# Interface mutations in a minibinder against glutathione-specific gamma-glutamylcyclotransferase

The target was a glutathione-specific gamma-glutamylcyclotransferase from Burkholderiales, possibly represented here by a single domain.

Target sequence: MLERTRREWGGHEDLWVFGYGSLIWRPEFDHIEHRAARVHGWHRALKMWSRINRGTPECPGLVFALLSGGSCQGVVFRVPRADGHAVLERLWAREMMSGVYDPRWLRCDTPLGPVSALAFTLSRSSPNFTRALSDEEYRRVFAQSCGRFGTTLDYAQQTFDGLKRHQIHDKALARLLKLAG

Starting binder, 93 residues: SEEEKIQKVLPKAQYFLAKNGDKIFKEYKEIVKKYGLIDNQKKLSEVQDFLMDQVIDEFMKQVGKEDRKIVKKNRKRFKKELKIVFAAERSDN

Computed backbone of the complex, before any changes:
Amino acid sequence: MLERTRREWGGHEDLWVFGYGSLIWRPEFDHIEHRAARVHGWHRALKMWSRINRGTPECPGLVFALLSGGSCQGVVFRVPRADGHAVLERLWAREMMSGVYDPRWLRCDTPLGPVSALAFTLSRSSPNFTRALSDEEYRRVFAQSCGRFGTTLDYAQQTFDGLKRHQIHDKALARLLKLAG
Amino acid sequence: SEEEKIQKVLPKAQYFLAKNGDKIFKEYKEIVKKYGLIDNQKKLSEVQDFLMDQVIDEFMKQVGKEDRKIVKKNRKRFKKELKIVFAAERSDN
Repeated sequence: MLERTRREWGGHEDLWVFGYGSLIWRPEFDHIEHRAARVHGWHRALKMWSRINRGTPECPGLVFALLSGGSCQGVVFRVPRADGHAVLERLWAREMMSGVYDPRWLRCDTPLGPVSALAFTLSRSSPNFTRALSDEEYRRVFAQSCGRFGTTLDYAQQTFDGLKRHQIHDKALARLLKLAG
Repeated sequence: SEEEKIQKVLPKAQYFLAKNGDKIFKEYKEIVKKYGLIDNQKKLSEVQDFLMDQVIDEFMKQVGKEDRKIVKKNRKRFKKELKIVFAAERSDN
């Protein structure tokens, strides 16, 4: 998938990367520009189990996934063409070492026009995808779930705050965060 | 039932994976880099199988007879479930 992604990008233009979760507040690669962006046909959902990073096996936490359907406001990051191959390698090391995501080029609408950006999506057939979760399940997670990188609540809050710094108000995430009190 | 027995022991094995996770992931990264496997899903899966077999063997050394019997009887299931946790937790999105 990495070599196919390199060929599809082609190396003739700057690389755009779409962030919907931790990339928004922790991209871990150099970039020369970022923009608020909207993707149609995919949505941000706090519906991927985390039993180590943001929870434990006994008290699982949640991380964000980009799932089919709806729309998503996030952030696109522009990487200079000269750095694109190195950044793709870092993204694969960060996100694709286990092959859990599906890399896709998504059309992202920005205030300065559309861009094609690399995004890491989750299949609904993934064993890490949750079912529909009740408000009570989210309350438990926000109250109790803590893993080696900290709490699910902190992770979700930092993503929400990162979105707000880009003038994005995620109403669905705001509602979920109100369950934390 | 046999599923009830698995569900009682499985979180303990997952916790063992979590406690040793950084070391196991470091070894995984070294193997992937050394043999250039990042773009080879079949080989990545085989390395994960190899490491989860080691995790299961070490876990069995640290649990009692009853739990060990459950793990031995259901080894394929435990390896599958540990791989799922390993895969999710080594993506930082």

The site consisted largely of loops. It included the target's N-terminus, the stretches from S50 to E58 and from W92 to Y101, and nearby S22, R26, P127, N128 and R148. The binder approached it with three helices, a connecting loop and a short C-terminal tail.

All structures were predicted, and each outcome was computed by comparing modelled interfaces rather than measured. Each mutant was built from the best design so far and compared with it.

## 1. E89→T/S91→N

After E89→T/S91→N, the binder was predicted to hold the target more loosely than the starting design did. Binder E89, in helix 3, had hydrogen-bonded to target S50 and the backbone from R51 to N53, while S91, in the tail, had bonded to target E95 and S98. The mutant could not be placed reliably on the target, so its contacts offered no explanation.

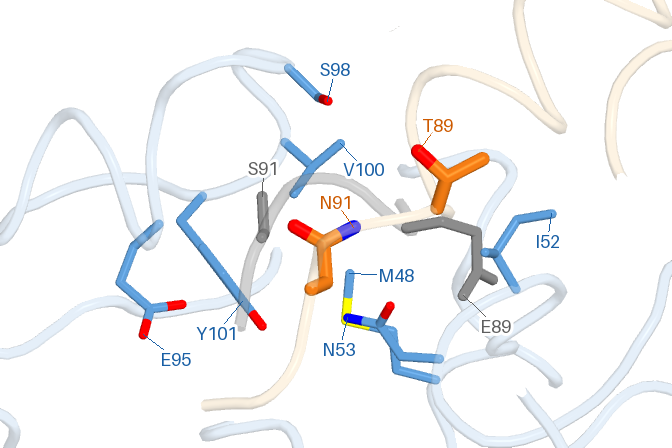
E89→T/S91→N near target I52, N53, E95 and S98, with old side chains gray, new ones orange and target residues blue. In every panel, a dashed line is a polar contact in that particular model; the text counts only contacts that most of the models share.

## 2. F25→K/D39→E

Predicted binding by the F25→K/D39→E mutant trailed that of the starting design. Binder F25, in helix 1, had rested on target M97, and loop residue D39 had hydrogen-bonded to the backbone of target M1, L2 and E3. No dependable model of the new complex emerged, and either mutation could have been responsible.

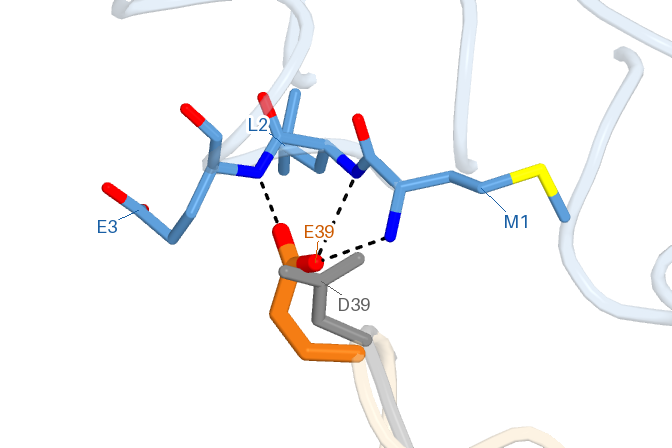
D39→E beside target M1, L2 and E3.

## 3. E89→D/D92→Q

When E89→D/D92→Q was applied, computed binding stayed flat. The shorter D89 kept the hydrogen bonds to target S50 through N53, suggesting that either acid could serve there. In the tail, Q92 gave up a salt bridge to target R26 but escaped the like charge of target E28 and hydrogen-bonded to R94, plausibly an even trade. The starting design was retained.

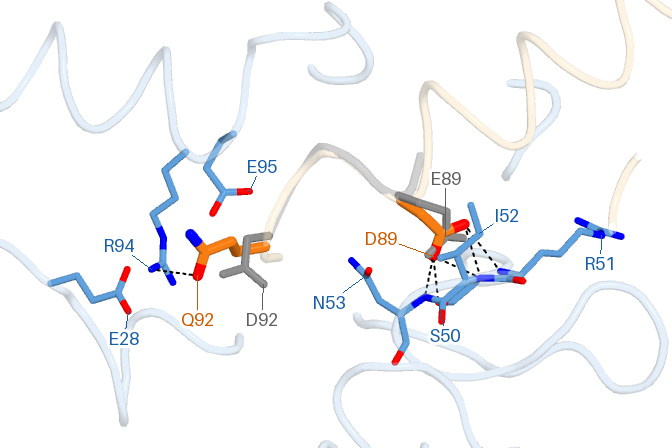
E89→D/D92→Q among target E28, S50 to N53, R94 and E95.

## 4. F25→E/I84→N

Computationally, the binder carrying F25→E/I84→N bound more favorably than the starting design. Position 25 exchanged its contact with target M97 for a salt bridge to target R148, while N84, in helix 3, lay against target P127 as isoleucine had. Elsewhere, binder D92 gained a salt bridge to target R94, and binder S91 lost its hydrogen bonds. The new charge pairs offered a likely explanation, although neither mutation was tested alone. Both were carried forward.

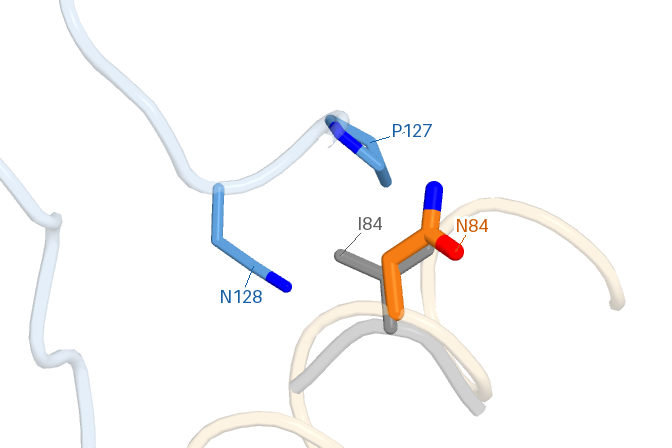
I84→N beside target P127 and N128.

## 5. R90→L

With R90→L applied, predicted binding was enhanced over the best design so far. Binder R90, in helix 3, had touched target S98 while holding a positive charge near target R148. Leucine kept the S98 contact and also reached target M97. Relief of repulsion, perhaps aided by nonpolar packing, probably accounted for the gain. The mutation was kept.

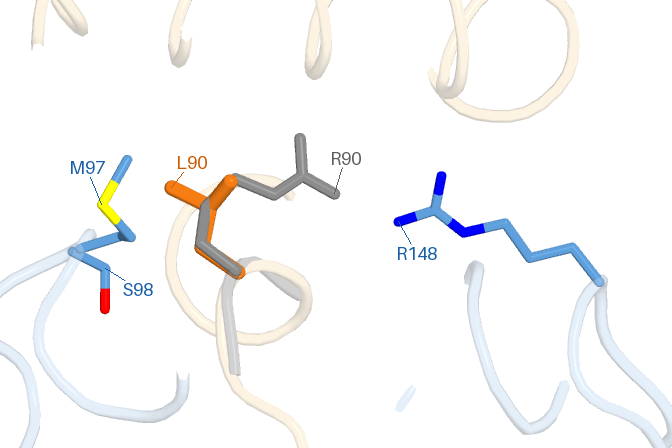
R90→L with target M97, S98 and R148.

## 6. S91→N/D92→Q

After S91→N/D92→Q, the modelled binder held the target about as tightly as the best design so far. N91 still lay against target E95 and Y101 and added a backbone hydrogen bond to target N53. Q92 shed both the salt bridges to target R26 and R94 and the repulsion from E28, effects that may have cancelled. Neither mutation was adopted from this mutant.

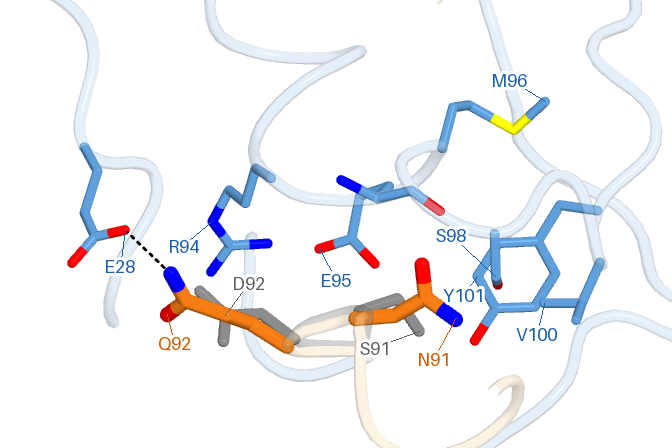
S91→N/D92→Q near target E28, R94, E95 and Y101.

## 7. P11→L/D92→Q

Predicted binding by the P11→L/D92→Q mutant surpassed that of the best design so far. In helix 1, P11 had only grazed target P57, whereas leucine settled against P57 and E58. Leucine also generally suits a helix better than proline. Q92 replaced the aspartate's charged interactions with a hydrogen bond to target R26. Earlier pairs containing D92→Q had been neutral, which pointed toward P11→L without isolating it. Both mutations were carried forward.

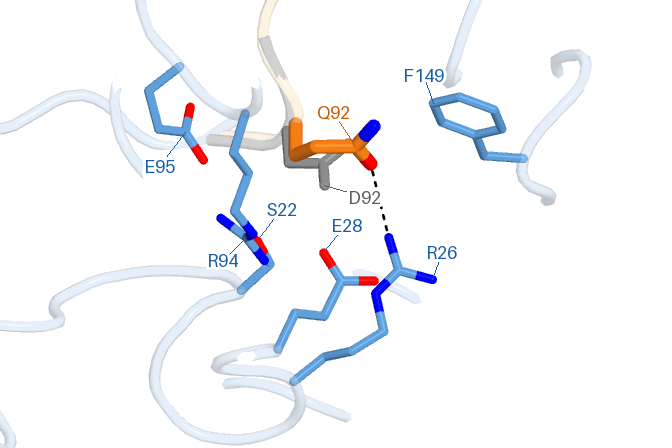
D92→Q among target S22, R26, E28, R94 and E95.

## 8. Q41→Y/N93→H

When Q41→Y/N93→H was introduced, expected binding stayed level with the best design so far. In helix 2, Y41 kept the contact with target M1, reached S98 and G99, and hydrogen-bonded to target W92 and the M96 backbone. The binder's terminal H93 preserved the bonds to target S22, E95, Y101 and Y155 and added packing against M48 and Y101. The extra contacts brought no evident benefit, and the pair was set aside.

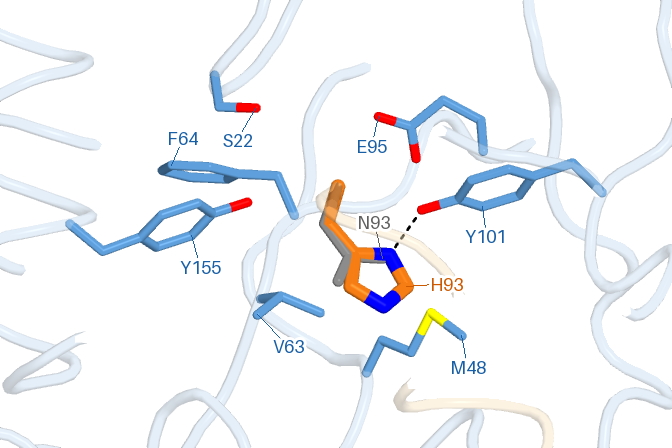
N93→H among target S22, M48, V63, Y101 and Y155.

## 9. L11→V/A18→Q

Computationally, the binder carrying L11→V/A18→Q bound less favorably than the best design so far. V11 still touched target P57 and E58, while Q18, further along helix 1, kept alanine's contact with target I52 but lost P57. A larger polar residue may have fitted this nonpolar patch poorly, though valine's weaker helix preference could also have contributed.

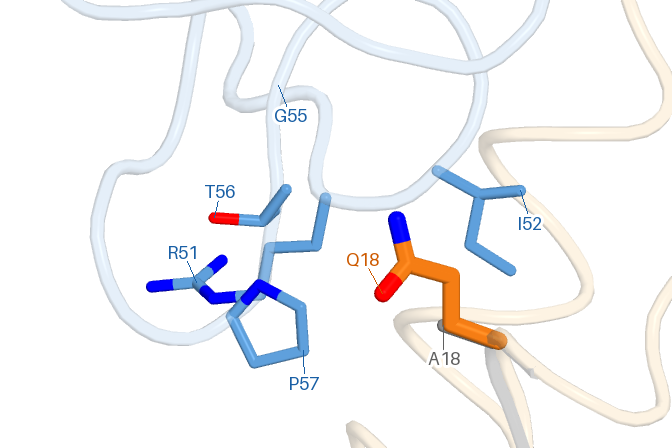
A18→Q near target R51, I52 and P57.

## 10. I38→Q/Q41→H

With I38→Q/Q41→H applied, modelled binding was reduced relative to the best design so far. Binder loop residue I38 had nestled against target W92 and M97, but glutamine only brushed target L2 and W92. H41 kept the contact with target M1 and added G99. Lost hydrophobic packing at position 38 seemed the likelier cause, although the mutations were not separated.

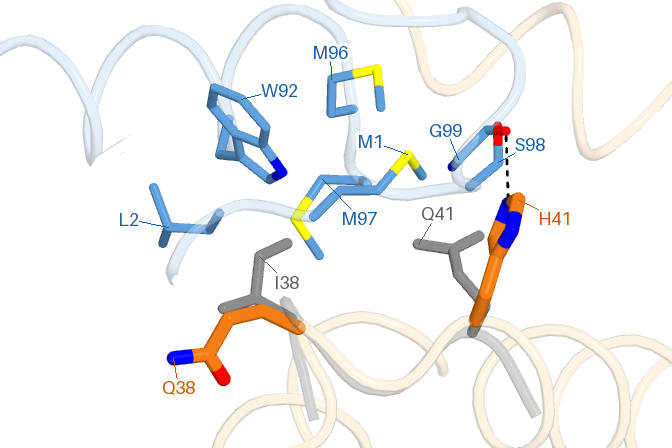
I38→Q/Q41→H near target M1, W92, M97 and G99.

## 11. N93→F

After N93→F, the binder was predicted to grip the target more loosely than the best design so far. N93 had hydrogen-bonded to target Y101 through its side chain and to S22, E95 and Y155 through its backbone. Phenylalanine lost all of these and merely skimmed target E28, R94 and E95. Binder A87, S91 and Q92 also lost hydrogen bonds, suggesting that the bulky nonpolar ring dislodged the tail where the smaller, polar histidine had not.

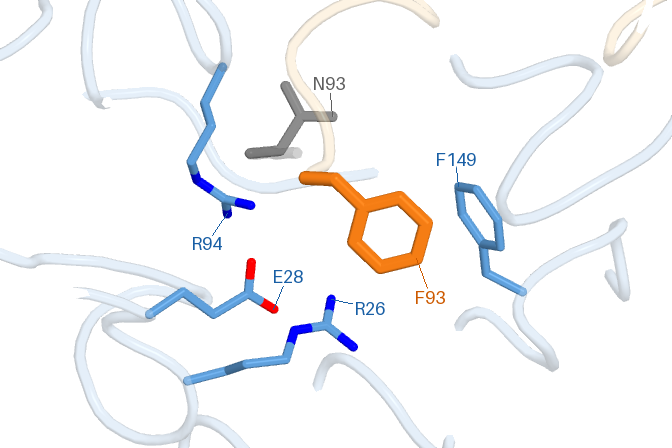
N93→F near target R26, E28, R94 and F149, with the old binder laid onto the new pose.

## 12. D39→Y

Computed binding by the D39→Y mutant fell behind that of the best design so far. Tyrosine leaned on target L2 and E3 but lost aspartate's hydrogen bonds to the backbone of M1, L2 and E3. A short carboxylate is well suited to capping the exposed amides at the start of a helix, and this apparently outweighed its nearness to the negative charge of target E3.

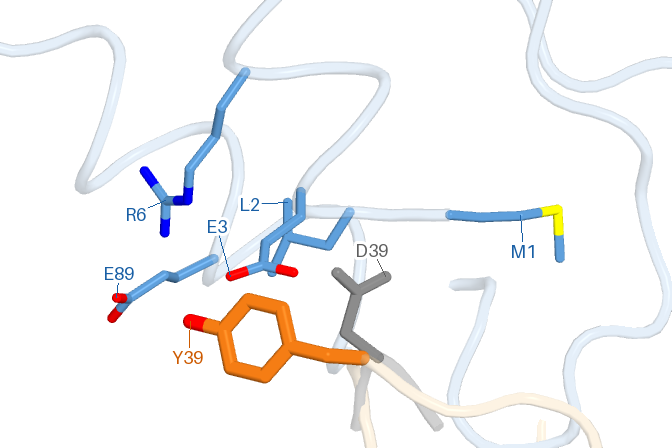
D39→Y beside target M1, L2, E3 and R6.

## 13. G21→F/Q92→N

When G21→F/Q92→N was applied to the best design so far, predicted binding held steady. In helix 1, G21 had scarcely reached target R148, whereas phenylalanine lay against both I52 and R148. The shorter N92 lost the hydrogen bonds to target R26, R94 and E95 and gained one from its backbone to S22. A gain at one position may have offset a loss at the other, and neither mutation was kept.

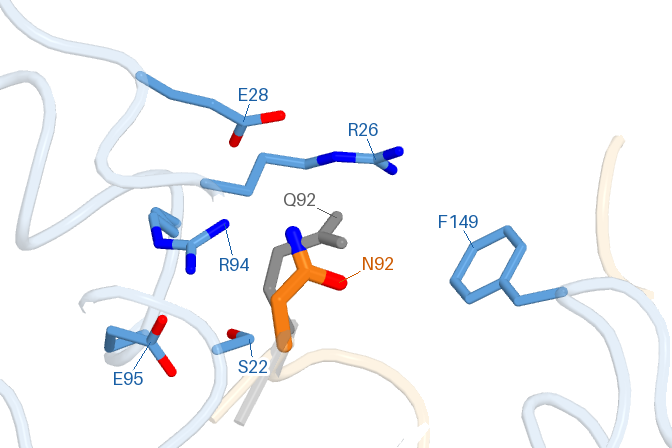
Q92→N among target S22, R26, R94 and E95.

## 14. E25→W

Computationally, the binder carrying E25→W bound less well than the best design so far. Tryptophan rested against target R148 but could not replace the glutamate's salt bridge. This single mutation supported the inference that complementary charge mattered more than bulk at binder position 25.

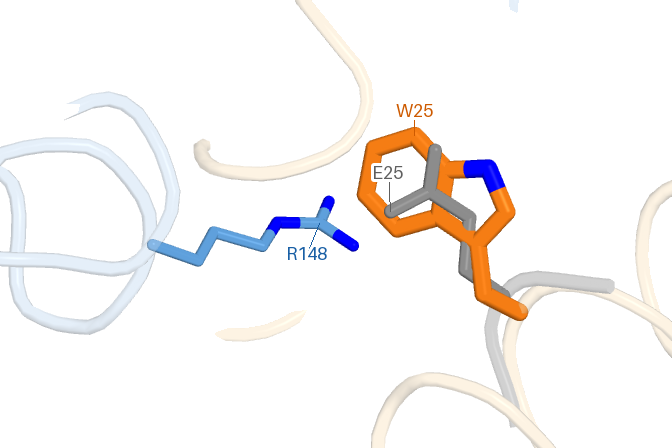
E25→W beside target R148.

## 15. L11→Y/Q48→Y

With L11→Y/Q48→Y applied, predicted binding was maintained, and the best design so far stood. Y11 lost target E58 and only grazed P57. In helix 2, Q48 had been marginally close to target M97 and S98, and tyrosine found no stable partner. Binder D39 left target M1 but gained a salt bridge to R6. The contacts did not clearly explain why these losses were tolerated.

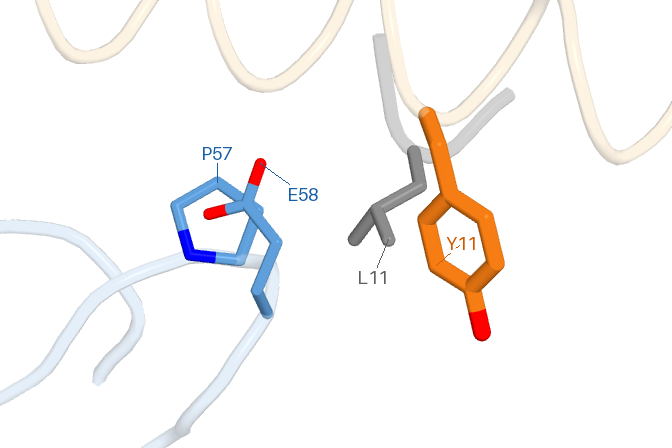
L11→Y beside target P57 and E58.

## 16. K29→R/I38→T

After K29→R/I38→T, the binder was expected to hold the target about as tightly as the best design so far. In helix 1, R29 kept lysine's packing against target M97 and added a hydrogen bond to the target A93 backbone. T38 lost M97 but, unlike glutamine, stayed against target W92, which may have limited the cost. The pair was not adopted.

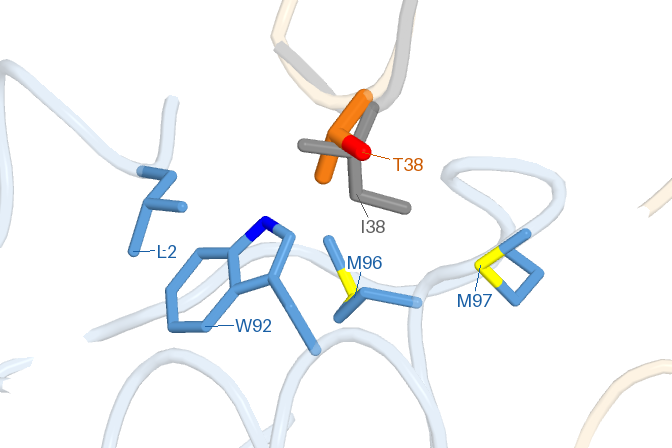
I38→T near target L2, W92, M96 and M97.

## The best design and the target's preferences

The best design overall was mutant 7, which carried P11→L/F25→E/I84→N/R90→L/D92→Q. Its predicted binding was far better than that of the start, and its interface was modelled with confidence.

Final sequence: SEEEKIQKVLLKAQYFLAKNGDKIEKEYKEIVKKYGLIDNQKKLSEVQDFLMDQVIDEFMKQVGKEDRKIVKKNRKRFKKELKNVFAAELSQN

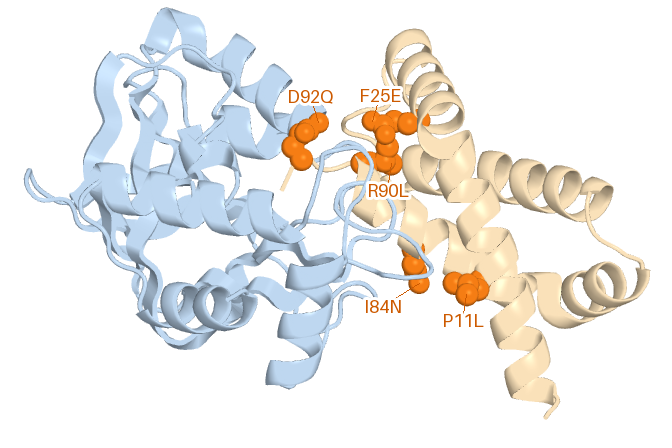
The final complex, with the target pale blue, the binder pale orange and side chains that differ from the start as orange spheres.

The predictions favored a binder that complemented the positive charge of target R148, with acids at binder positions 22 and 25 and leucine in place of arginine at 90. They also favored compact hydrogen-bonding residues at two apparent anchors: aspartate at 39 for the target's N-terminal backbone, and asparagine or histidine at 93 near target S22 and Y101. Large aromatic replacements fared worse in E25→W, D39→Y and N93→F.

Evidence elsewhere came from paired mutations and was less certain. It favored an acid at binder position 89 for target S50 to N53, a small residue at 18 against target I52 and P57, and a side chain at 38 able to pack against target W92. Leucine appeared preferable to proline at binder position 11, while 92 tolerated several polar residues. Overall, the models rewarded matching charges and preserving backbone hydrogen bonds more consistently than simply adding contacts.